The target is a hexapeptide-repeat transferase protein from the bacterium Desulfopila aestuarii, or possibly one domain of it.

Target sequence: MADVEVRGAVIGLRSVIGAGTTINDSVLMGNDYYGTENNDGKRIPPGIGRNCHIEKAIIDKNVSIGDNCYVSPEGKTDGDFSLFCIRDGVIVIPKGTIIAAGTTL

The binder is a nanobody, numbered sequentially rather than by an antibody scheme, and it starts as: EVQLVESGGGLVQPGGSLRLSCTASGMTSSLNLMGWYRQAPGNQRELAATILGGGSTDYADSVKGRFTISRDKNTVYLQMNSLKPEDTAVYYCHLLELSARVGLQQYWGQGTQVTVSS

The site spans strands bearing the target's hydrophobic V10, V27, I58, V90 and V92. Neighbouring loops add L13, M29 and charged residues such as R14, D32, D60, K61 and D88. Every structure and change in binding here is computed, with none measured.

The first mutant combines T50W and D58M in CDR2, and predicted binding is improved. T50 only grazes the target's M29, whereas the broad tryptophan ring lies against V10, G12 and M29. The binder's D58 forms a salt bridge with target R14 but sits near the negative D32. Methionine gives up both charge interactions and nestles against target L13, M29 through D32, and K61. Fuller packing probably helps, though the credit cannot be divided. Both substitutions enter the running best.

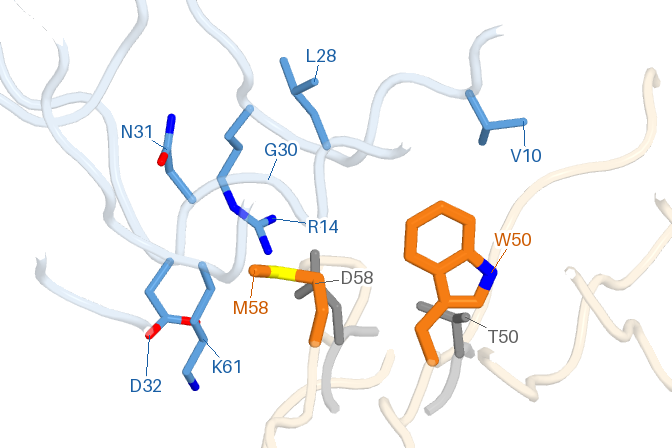
T50W and D58M, with old side chains gray, new ones orange and target residues blue, including V10, R14, D32 and K61. Only one of the repeated predictions is pictured each time, with dashes for its possible hydrogen bonds; the discussion ignores those that don't recur across predictions.

With L52P and Y59K, also in CDR2, computed binding goes down sharply. In the running best, L52 rests on target M29, I58 and D60, and Y59 has a backbone hydrogen bond with target R14. The mutant cannot be placed reliably, so distortion of the loop by proline is only a plausible guess.

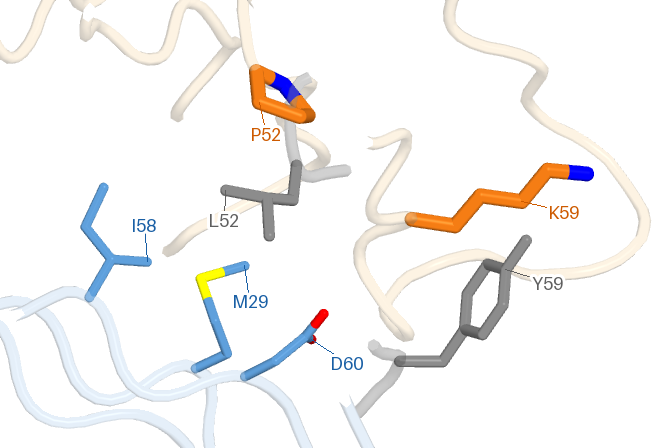
L52P and Y59K, shown with target M29, I58 and D60.

Pairing L31I in CDR1 with L98P in CDR3 is predicted to be very harmful. L31 normally touches target R87 and V90, while L98 covers D25, A57, I58 and V90. No dependable complex emerges. Proline may cost both packing and loop shape, but the isoleucine could contribute too.

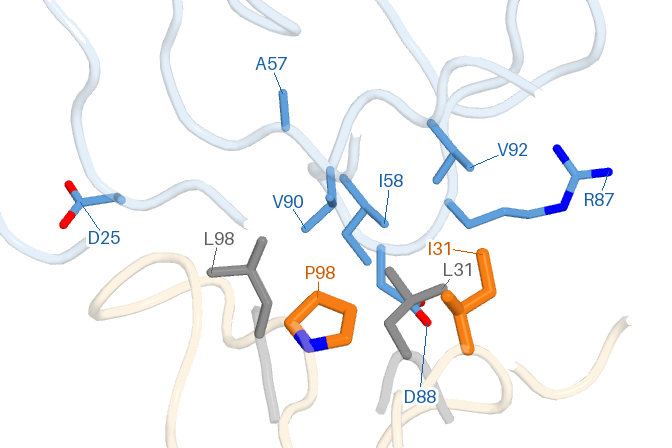
L31I and L98P near target A57, I58, R87 and V90.

S30T with S99D leaves predicted binding essentially unchanged. Serine and threonine at position 30 both just brush target D88, and D99 loses only a marginal contact with target V90. Neither serine seems to contribute much, and the running best stays as it is.

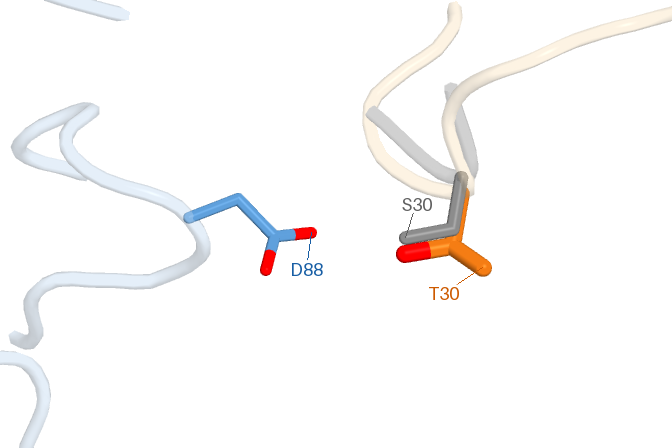
S30T beside target D88.

Next come L98Q and L104N in CDR3, and predicted binding is greatly reduced. L104 ordinarily lies across target G8, A9 and V10, while L98 covers the patch around target I58 and V90. The mutant has no trustworthy pose, but polar amides are likely poor replacements on these greasy surfaces.

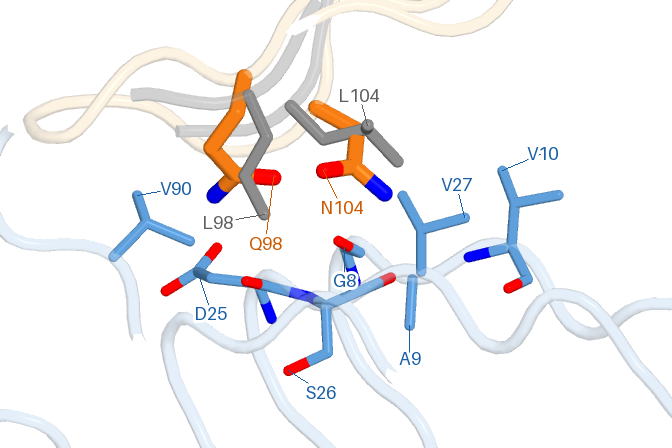
L98Q and L104N, overlaid on the earlier design's pose, with target V10, D25, V27 and V90.

Computed binding goes down for S30E with L104S. E30 makes no lasting contact, perhaps because nearby target D88 is also negative. S104 trades leucine's packing for hydrogen bonds with target G8 and D25. Elsewhere, the binder's A100 gains a backbone hydrogen bond to target K56, and its M58 leaves target D32. The new bonds apparently fail to repay the lost packing.

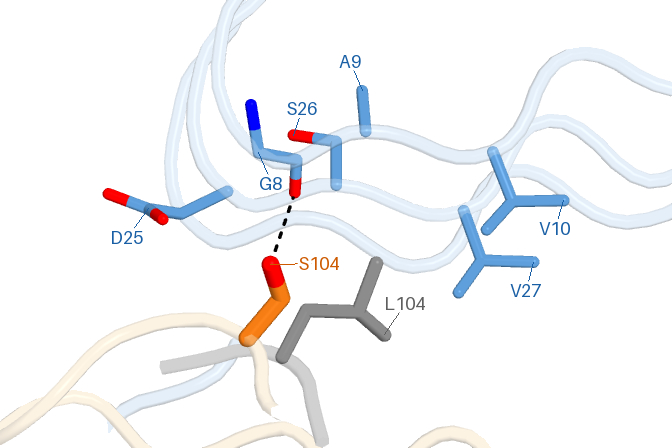
L104S with target G8, A9, V10 and D25.

The CDR2 pair L52M and S56G is predicted to be strongly harmful. Methionine keeps leucine's target partners, M29, I58 and D60, but glycine loses serine's hydrogen bond to D60. That loss, or a floppier loop, may be responsible, and new contacts from the binder's L33 and W50 to target V27 do not compensate.

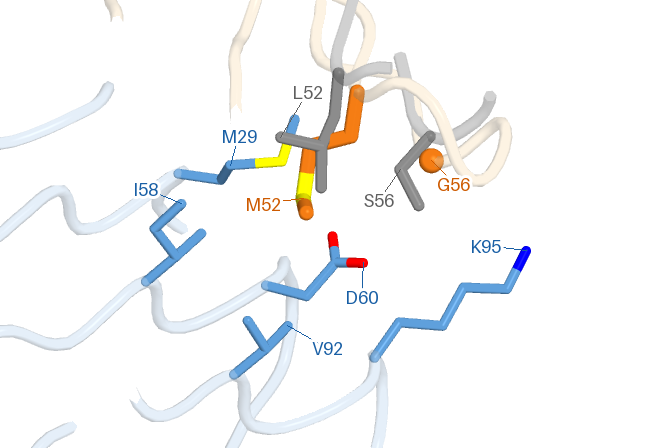
L52M and S56G near target M29, I58 and D60.

When L52T is combined with L96K, computed binding falls steeply. L96 normally sits on target V10 and V27, where a lysine would risk burying its charge, and threonine offers less surface to target M29 and I58. Both explanations are tentative, since the mutant's placement is uncertain.

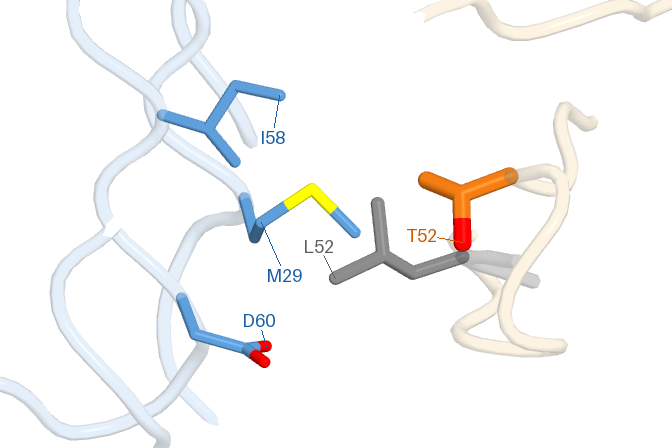
L52T with target M29, I58 and D60.

L52Y on its own is predicted to be helpful. Tyrosine retains the contacts with target M29, I58 and D60 and reaches V92, while the binder's L33 and L104 pick up target V27. The ring seems to fill this patch better than leucine does, and Y52 joins the running best.

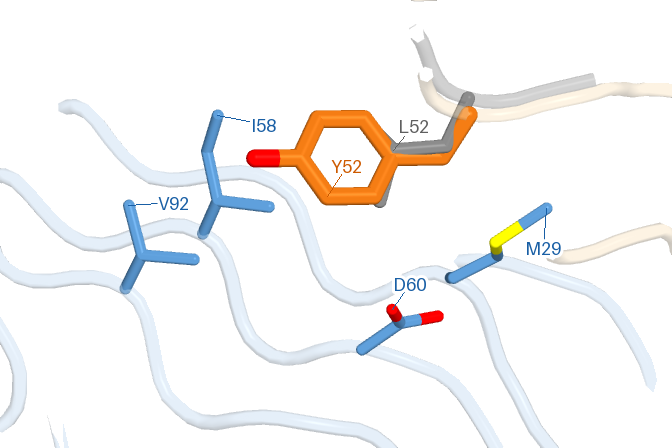
L52Y with target M29, I58, D60 and V92.

Predicted binding is reduced by Y52W with T57N. Tryptophan touches the same target residues as tyrosine, and N57 keeps the backbone hydrogen bond to target K61. The binder's L104 loses target V27, while its S30 gains a hydrogen bond to D88. These small shifts do not clearly explain the result.

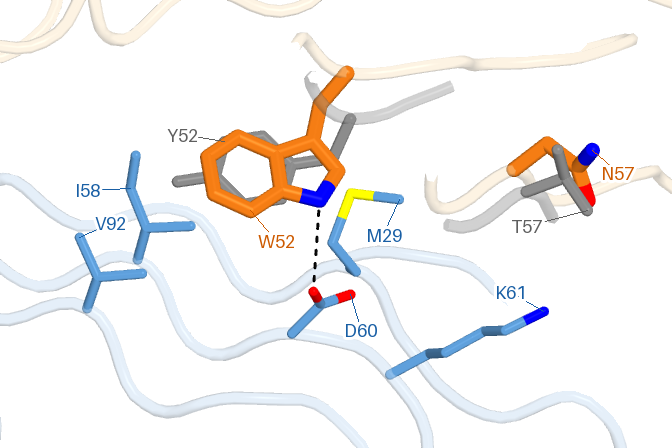
Y52W and T57N near target M29, I58, K61 and V92.

T57V with A100I sends computed binding down. Position 57 again keeps its backbone bond to target K61, and I100 adds target K56 to alanine's contact with G89. The contacts offer no clear cause, although both mutants that replace T57 fare worse.

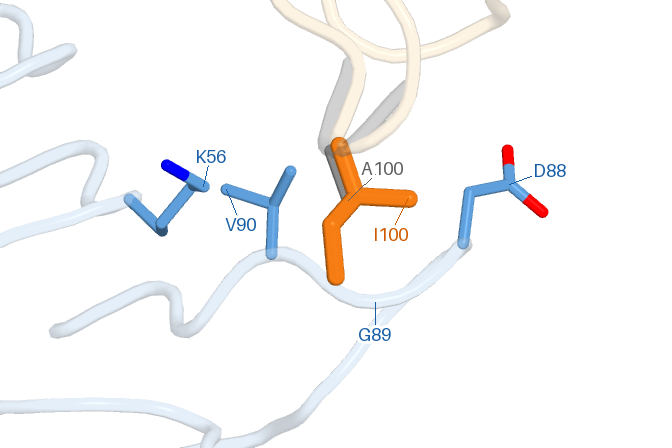
A100I beside target K56 and G89.

Combining the reversion W50T with Y52F greatly reduces predicted binding. Threonine holds none of tryptophan's contacts with target V10, G12, V27 and M29, and phenylalanine, lacking the hydroxyl, no longer meets D60. The binder's L47 and M58 also lose target L13, and M58 loses G30. This suggests that W50 supports its neighbours' packing, though its effect is not isolated.

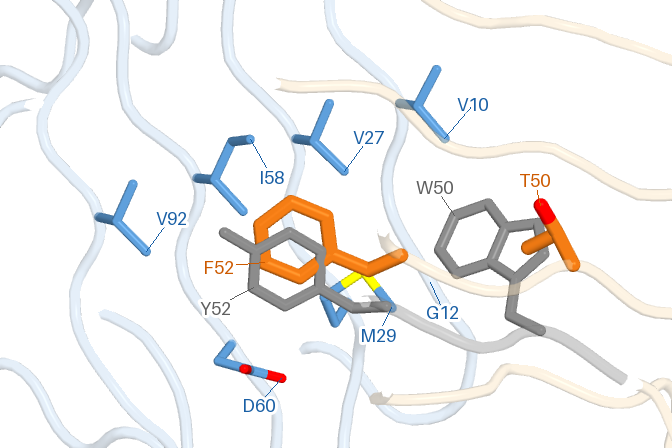
W50T and Y52F with target V10, G12, M29 and D60.

With S30R and L33I in CDR1, computed binding goes up. Arginine turns a glancing contact with target D88 into a salt bridge, despite the target's positive R87 nearby. I33 keeps leucine's contacts with target V27 and M29. Hydrogen bonds also appear from the binder's W50 to the target's M29 backbone, and from its A100 to K56. The salt bridge is a plausible contributor, and both substitutions are carried forward.

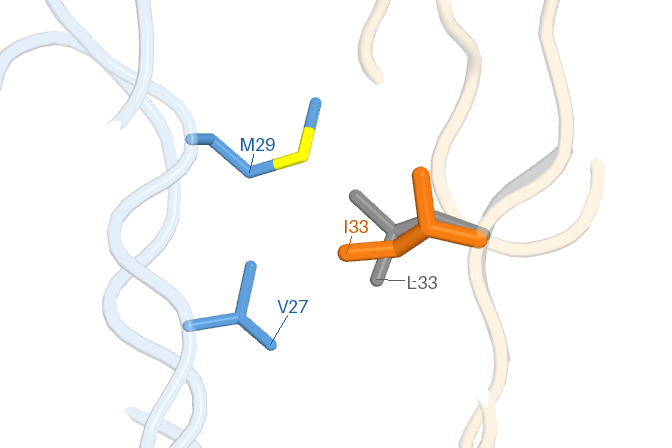
L33I against target V27 and M29.

I33K together with M58L is predicted to do considerable harm. K33 still touches target V27 and M29, probably an awkward home for a charge. L58 retains most of methionine's contacts but misses target K61. The binder's CDR3 also loses contacts with target V27, K56 and A57.

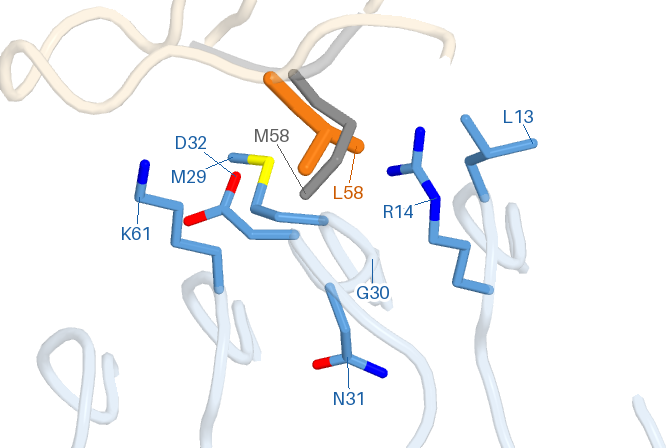
M58L near target L13, G30, N31, D32 and K61.

For L98W with S99G, predicted binding is much reduced. Tryptophan keeps target I58 and V90, leaves A57, and spreads over D25, S26 and V27, hydrogen bonding to the D25 backbone. G99 has no stable partner. Meanwhile, the binder's R30 loses its salt bridge and A100 its hydrogen bond, so the bulky ring may be shifting the interface.

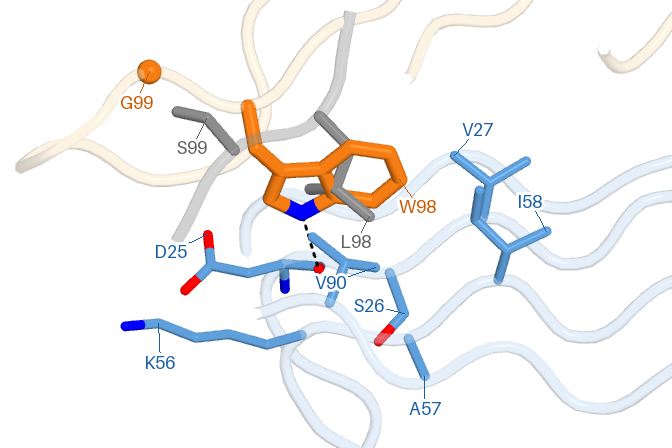
L98W and S99G with target D25, V27, I58 and V90.

G53S with L96M improves predicted binding. Position 53 has no persistent target contact before or after, and M96 sits on target V10 and V27 as leucine does. The binder's W50 even loses its hydrogen bond, and Y52 its contact with target V92, so the contacts do not explain the gain. A better-fitting methionine or a steadier CDR2 is possible. Both substitutions are kept.

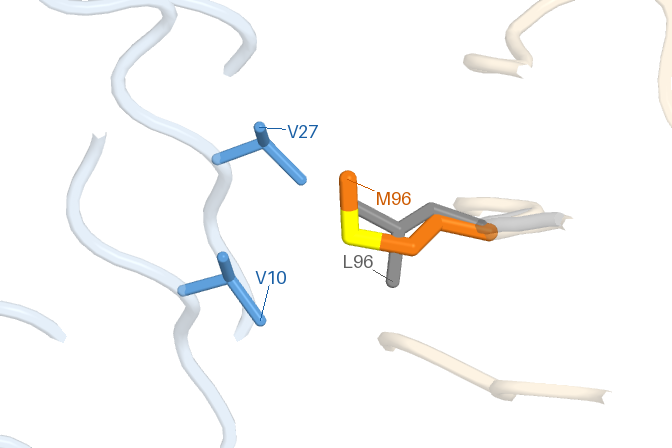
L96M against target V10 and V27.

The overall best design carries S30R, L33I, T50W, L52Y, G53S, D58M and L96M. Its predicted binding is far better than the starting design's, and its interface is modelled with confidence.

Final sequence: EVQLVESGGGLVQPGGSLRLSCTASGMTSRLNIMGWYRQAPGNQRELAAWIYSGGSTMYADSVKGRFTISRDKNTVYLQMNSLKPEDTAVYYCHLMELSARVGLQQYWGQGTQVTVSS

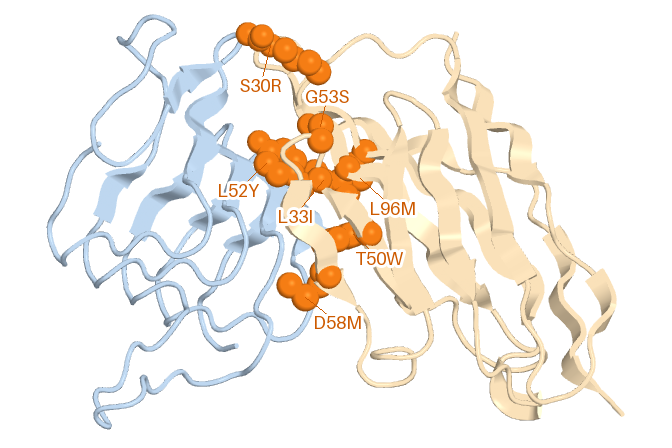
The final complex, with the target pale blue, the binder pale orange and side chains that differ from the start as orange spheres.

Against this target, the predictions favor broad hydrophobic coverage. In CDR2, that means W50 over target V10 and M29, Y52 over M29 and I58, and a flexible M58 along the loop around G30. The binder's L31, I33, M96, L98 and L104 cover the strands with medium-sized nonpolar side chains. Around them, the favored design pairs its R30 with target D88, S56 with D60, T57 with K61, and D61 with R14.

The predictions argue against lysine at binder positions 33 and 96, polar residues at 98 and 104, proline at 52 and 98, and glycine at 56. Extra bulk is no sure gain either, since mutants with tryptophan at 52 or 98, or isoleucine at 100, lose ground. Most of these preferences come from paired substitutions, and only the benefit of L52Y is shown on its own.